# Sequence changes in a minibinder against a Thermoprotei tRNA-splicing endonuclease

The target is the tRNA-splicing endonuclease from Thermoprotei, or possibly one domain of it.

Target sequence: MQFSGELLGDKIVVFDVNEARAIYDLGFYGKPLGIAKPRSTKDITKPLELSLLEGLFLAEQDILKVSHLGKVMSVQDIESYANSIIAKFKPLYLVYKDLKRRGFIVRSGIKFGADFAIYTLGPGIEHAPFVISVLDGSEKISVNELMSYGRVSHSTRKKLVLAIVNPRLNEIKYIMFKWVKM

Starting binder sequence: MEESEEERQRRLFREAFGGDPDPNARVRPYPLPDGSYEVVVEFESGARLTGETADPDFIEWLRRIFEPLR

Predicted starting complex, target first:
Amino acid sequence: MQFSGELLGDKIVVFDVNEARAIYDLGFYGKPLGIAKPRSTKDITKPLELSLLEGLFLAEQDILKVSHLGKVMSVQDIESYANSIIAKFKPLYLVYKDLKRRGFIVRSGIKFGADFAIYTLGPGIEHAPFVISVLDGSEKISVNELMSYGRVSHSTRKKLVLAIVNPRLNEIKYIMFKWVKM
Amino acid sequence: MEESEEERQRRLFREAFGGDPDPNARVRPYPLPDGSYEVVVEFESGARLTGETADPDFIEWLRRIFEPLR
């Protein structure tokens, strides 16, 4: 069965609540509007808001049909749109897909100062063991950026993992970040 | 739980990503004409980070994070 979502700004919204519950049950995709921490699919009583990463991922698998202004978007259309509004979209999506292939449930890490928070069982079942920050390995990193990783690692109970992307080879290397006081 | 949280995180990292949770890296500073350094962190996995700093204490801080314990 293919579900339907509408592109709205930087999100893809699934308005049908039954479809929203089904998508959430597949892998804890998205957030129900107005519900901060759903514990189970029973808590999905509102439309589901998907990130562009989640929407593209589900569209690539033919699970989600994405529409904008009455027209169906191809996978290429969704990806082009996401690249146009999110500066780091390509390396973020490469890492997102790799984490999904490894069997993780992947949530936003923004409240921890990271790109992703990853789970093996689910956000309502466990604390995330890792948060992920995505780096383009072809670019120089500033002192301030490295110090921010120290703050993330120190201030959370979650271990920070750096995902270093080689964009020419589409390769990803994962490095565990050990905070040390300066 | 008999396993510390740090031991658990290291085990989960190894299971999920393979390789050593404490990656063996070299931090190599290269002097620049303006008295600062280009710093290259080269991981055993083949990953690299590069940056610039004027502060040698920052270079030593990177070594404490990424190089094996001495």

All structures and outcomes described here are computed predictions, and none has been tested by experiment.

## Step 1: R64W

Arg64, in the binder's second helix, lies against target Val180 and hydrogen-bonds to the backbone of Lys181. If the binder is changed by R64W, it is predicted to bind the target less strongly. The variant cannot be placed with confidence, but tryptophan may be unable to reproduce arginine's long, flexible reach to the backbone. The starting design remains the parent sequence.

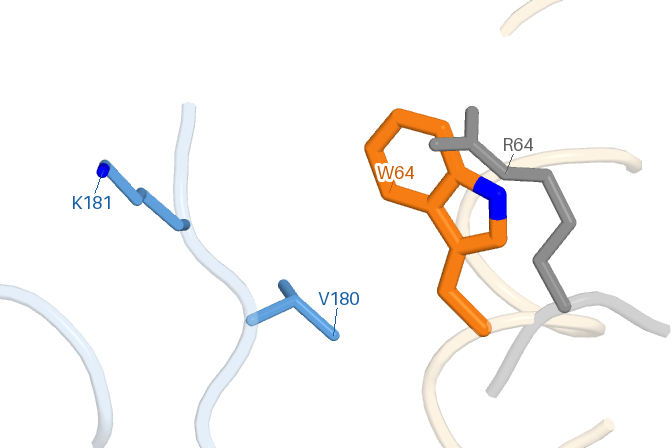
R64W beside target Val180 and Lys181, with the old side chain in gray, the new one in orange and target residues in blue. These views use one predicted model apiece and draw its polar contacts as dashes; the text counts only contacts that most of the models share.

## Step 2: F17D

Phe17, in the binder's first helix, contacts target Leu99, Arg102, Phe104 and Tyr174. Predicted binding after F17D is far worse than that of the parent sequence, and the change is dropped. No reliable bound structure emerges. A short, charged side chain probably suits this largely nonpolar site poorly, despite the nearby arginine.

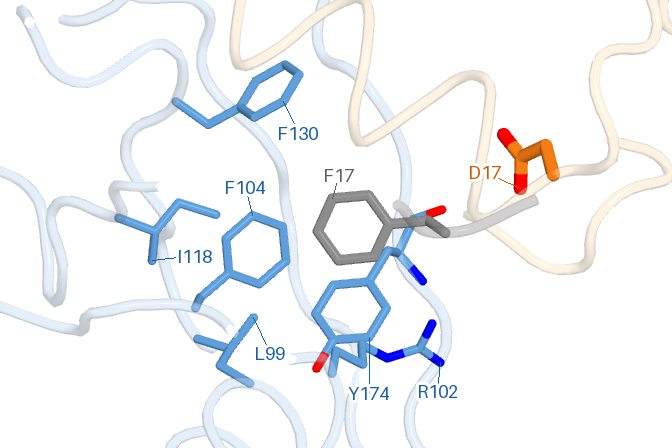
F17D, laid onto the earlier design's pose, among target Leu99, Arg102, Phe104 and Tyr174.

## Step 3: F17L

Leucine replaces the same binder ring, next to target Phe104 and Tyr174. The sequence containing F17L is expected to bind more loosely, so Phe17 stays. Its placement is uncertain, but the milder penalty than with aspartate suggests that a nonpolar side chain partly substitutes for the ring.

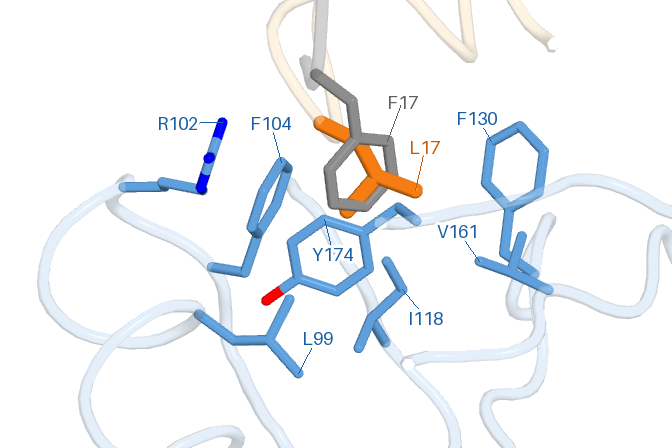
F17L among target Leu99, Arg102, Phe104, Val161 and Tyr174.

## Step 4: R64Y

Tyrosine replaces binder Arg64, the partner of target Val180 and Lys181. R64Y yields a looser predicted binder and is not kept. Its contacts cannot be assigned reliably. Together with R64W, the result suggests that a bulky ring, even with a hydrogen-bond donor, is a poor replacement for this arginine.

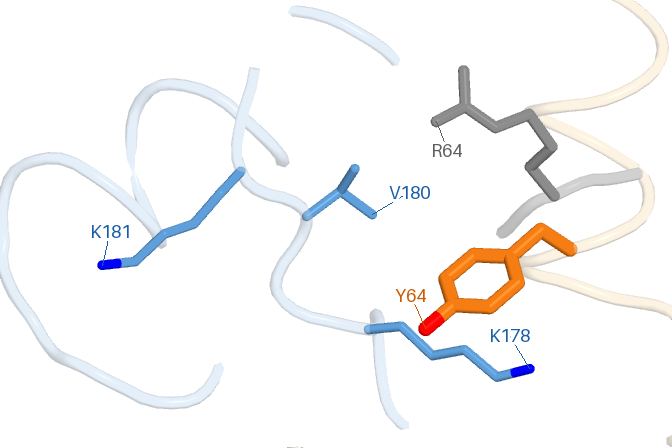
R64Y near target Lys178, Val180 and Lys181.

## Step 5: G51L

Gly51, in the binder's third strand, only grazes target Ile141. Relative to the parent sequence, G51L makes the design a better predicted binder and is carried forward. Leu51 now rests on Ile141, and binder Glu52 adds close contact to its salt bridge with target Lys140. The leucine probably fills empty space beside the backbone pairing of binder Thr50 with target Ile141.

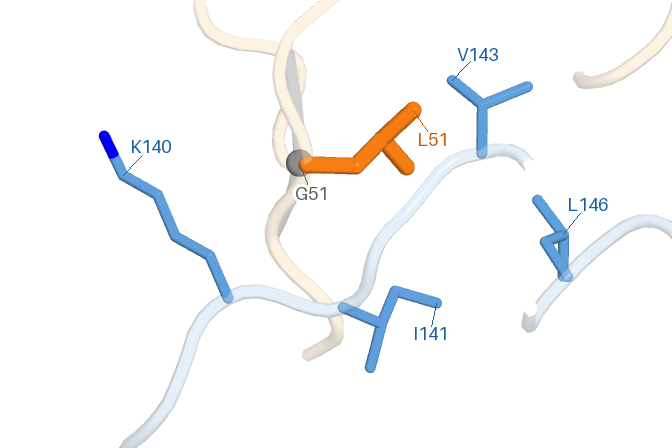
G51L with target Lys140, Ile141, Val143 and Leu146.

## Step 6: F13I

Phe13, in the binder's first helix, sits among target Phe130, Val161, Tyr174 and Met176. With F13I, the binder is predicted to bind far less strongly, and the parent sequence stands. Ile13 meets target Phe104, Pro129 and Phe130, while binder Leu12 loses target Phe130 and binder Pro23 loses target Ile175. The shorter, branched side chain apparently cannot reach across to Val161 and Tyr174.

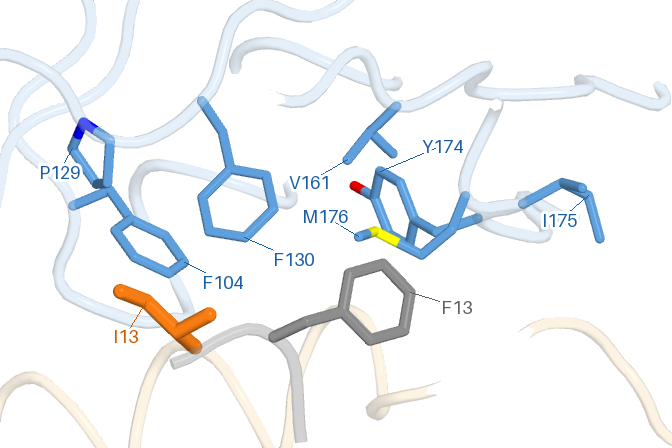
F13I with target Phe104, Pro129, Phe130, Val161, Tyr174 and Met176.

## Step 7: L49P

Leu49, in the binder's third strand, touches target Ile164. Computed binding after L49P is far worse than that of the parent sequence, so leucine is retained. There is no dependable model of the complex. Proline lacks an amide hydrogen and restricts the backbone, so it may distort the strand that pairs with the target.

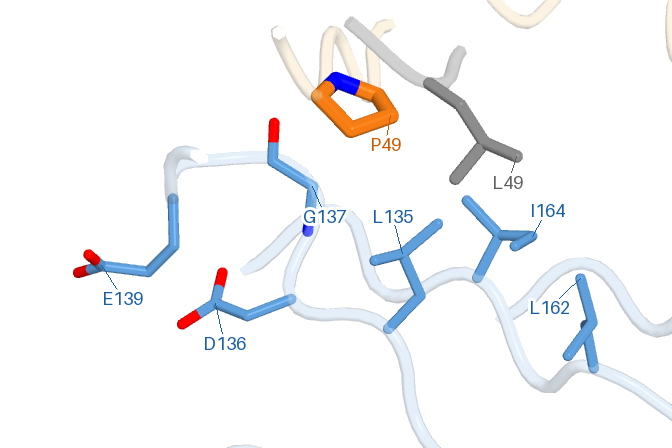
L49P near target Leu135, Leu162 and Ile164.

## Step 8: F66I

Phe66, in the binder's second helix, leans on target Phe177. The sequence containing F66I is predicted to bind much more loosely and is set aside. Ile66 makes no consistent target contact, and binder Trp61 loses both target Leu146 and its hydrogen bond to the Val180 backbone. Binder Ser45 gains a backbone hydrogen bond with target Lys173, which apparently does not compensate. The ring may help seat the whole helix.

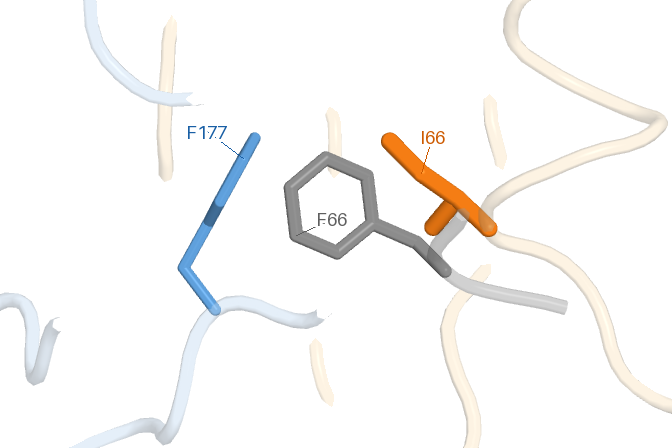
F66I with target Phe177.

## Step 9: F13S

Serine replaces binder Phe13, which spans target Phe130, Val161, Tyr174 and Met176. F13S yields a far looser binder in the prediction and is discarded. Ser13 keeps only Phe130, and the binder shifts, bringing its Glu5 and Gln9 against target Leu121 and Thr120, respectively. This movement suggests that the ring anchors the first helix.

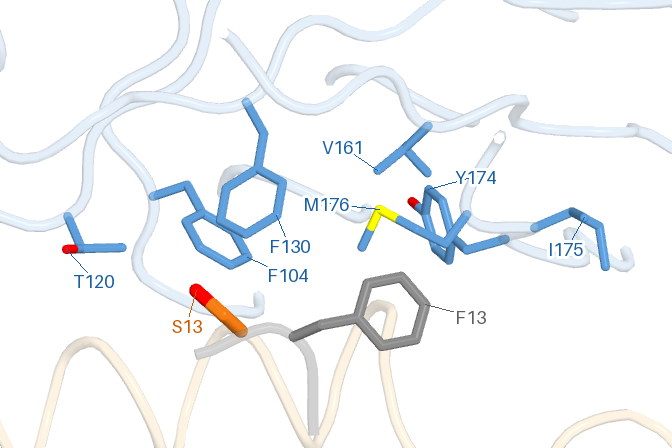
F13S with target Thr120, Phe130, Val161, Tyr174 and Met176.

## Step 10: F17Y

This change adds a hydroxyl to binder Phe17, amid target Leu99, Arg102, Phe104 and Tyr174. Relative to the parent sequence, F17Y makes a poorer predicted binder and is not adopted. Tyr17 touches the same residues, so the contacts do not explain the result. Partial burial of the hydroxyl is one possible cost.

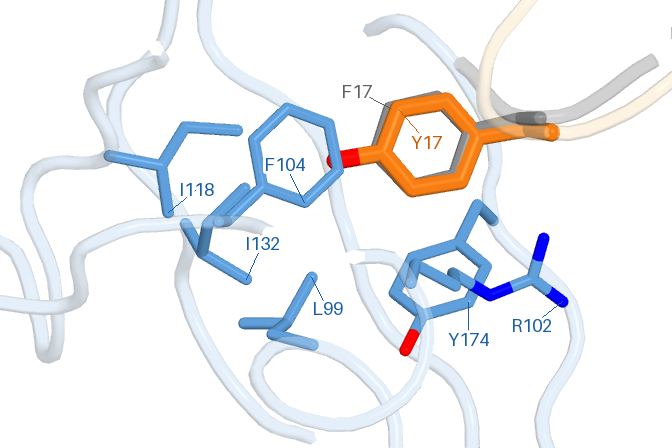
F17Y among target Leu99, Arg102, Phe104, Ile132 and Tyr174.

## Step 11: S45D

Ser45, in a binder loop, makes only marginal contact with target Lys173 and Ile175. If the binder is changed by S45D, it is expected to bind more strongly. Asp45 lies against Lys173 and forms a salt bridge with it. Binder Phe43, Leu49 and Phe66 gain target Lys173, Leu135 and Ile175, respectively, while binder Ala47 loses target Ile164. The charge pair probably secures the loop, and S45D joins G51L in the parent sequence.

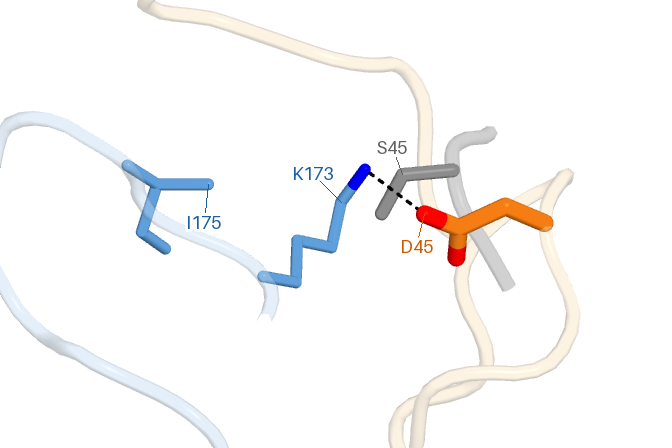
S45D beside target Lys173 and Ile175.

## Step 12: E5Y

Glu5, early in the binder's first helix, has no persistent target contact. Predicted binding after E5Y is about on par with that of the parent sequence, which keeps Glu5. Tyr5 hydrogen-bonds to the backbone of target Arg157 and touches Lys159. These peripheral contacts may be too exposed to water to add much.

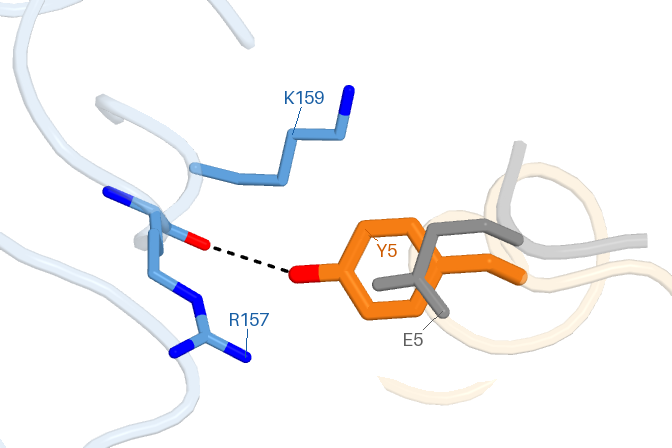
E5Y with target Arg157 and Lys159.

## Step 13: F13L

In the current parent sequence, Phe13 contacts target Phe130, Val161, Tyr174, Ile175 and Met176. The sequence containing F13L is modelled as binding far more loosely and is dropped. Leu13 reaches only target Phe104 and Phe130, and binder Phe17 loses a backbone hydrogen bond to target Arg102. As with isoleucine, nonpolar character seems insufficient without the ring's size and shape.

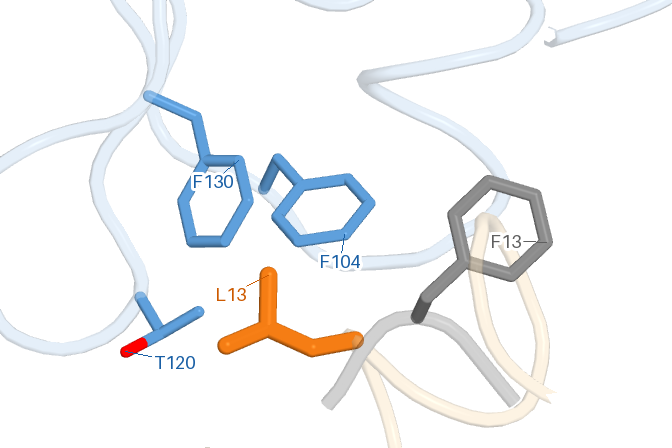
F13L, with the old binder laid onto the new pose, near target Phe104, Thr120 and Phe130.

## Step 14: Q9F

Gln9, a helical turn from Phe13 in the binder, lies along target Lys159. Q9F yields a tighter predicted binder and enters the parent sequence. Phe9 keeps Lys159 and adds target Pro129 and Met176. Binder Glu6 also forms a salt bridge with Lys159, and binder Leu12 reaches Pro129. The new ring probably extends the nonpolar cluster around Phe13.

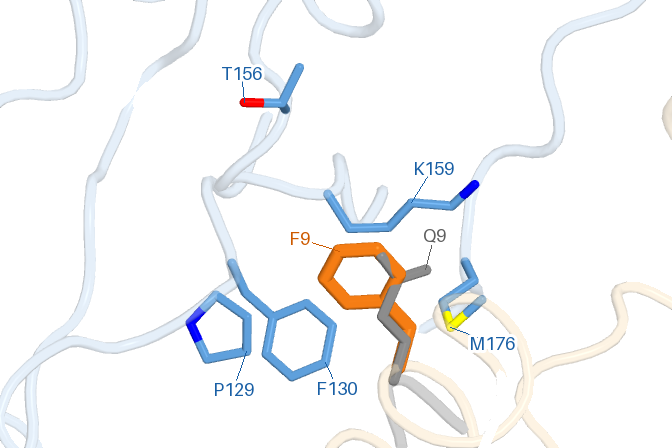
Q9F with target Pro129, Phe130, Lys159 and Met176.

## Step 15: I65N

Ile65, in the binder's second helix, covers target Phe177 and Val180. Relative to the parent sequence, I65N makes a poorer binder by prediction and is not kept. Asn65 still touches Val180 and hydrogen-bonds to its backbone, but leaves Phe177, which binder Phe66 now contacts. The new bond probably does not repay the loss of isoleucine's nonpolar surface.

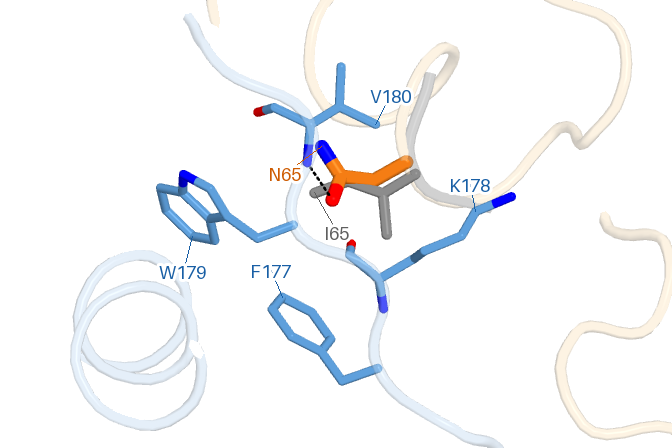
I65N with target Phe177, Lys178, Trp179 and Val180.

## The G51L/S45D/Q9F design

The best design carries G51L/S45D/Q9F. It is predicted to bind far better than the starting design, and its interface is modelled with confidence.

Final binder sequence: MEESEEERFRRLFREAFGGDPDPNARVRPYPLPDGSYEVVVEFEDGARLTLETADPDFIEWLRRIFEPLR

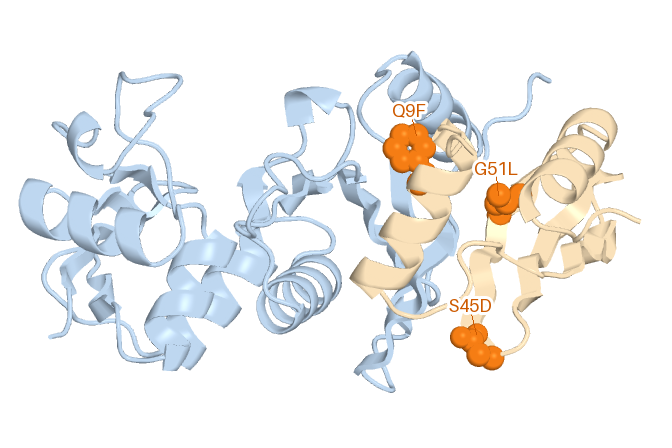
The whole final complex, with the target in pale blue, the binder in pale orange and the G51L/S45D/Q9F side chains as orange spheres.

In the binder's first helix, the predictions favor phenylalanine at positions 9, 13 and 17, facing the surface formed by target Leu99, Pro129, Phe130, Val161, Tyr174 and Met176. In the third strand, they favor leucines at 49 and 51, flanking the backbone pairing with target Ile141. The preceding loop benefits from an acidic residue at 45, opposite target Lys173. In the second helix, they favor Arg64, a nonpolar Ile65 and an aromatic Phe66 along target Ile175, Phe177 and Val180. Binder Phe58 and Trp61 also line the interface, although neither is varied here.

The predictions disfavor smaller side chains at binder positions 13, 17 and 66, added polarity at 17 and 65, aromatic rings at 64 and proline at 49. An extra hydrogen bond, as at position 5 or 65, does not by itself ensure better predicted binding.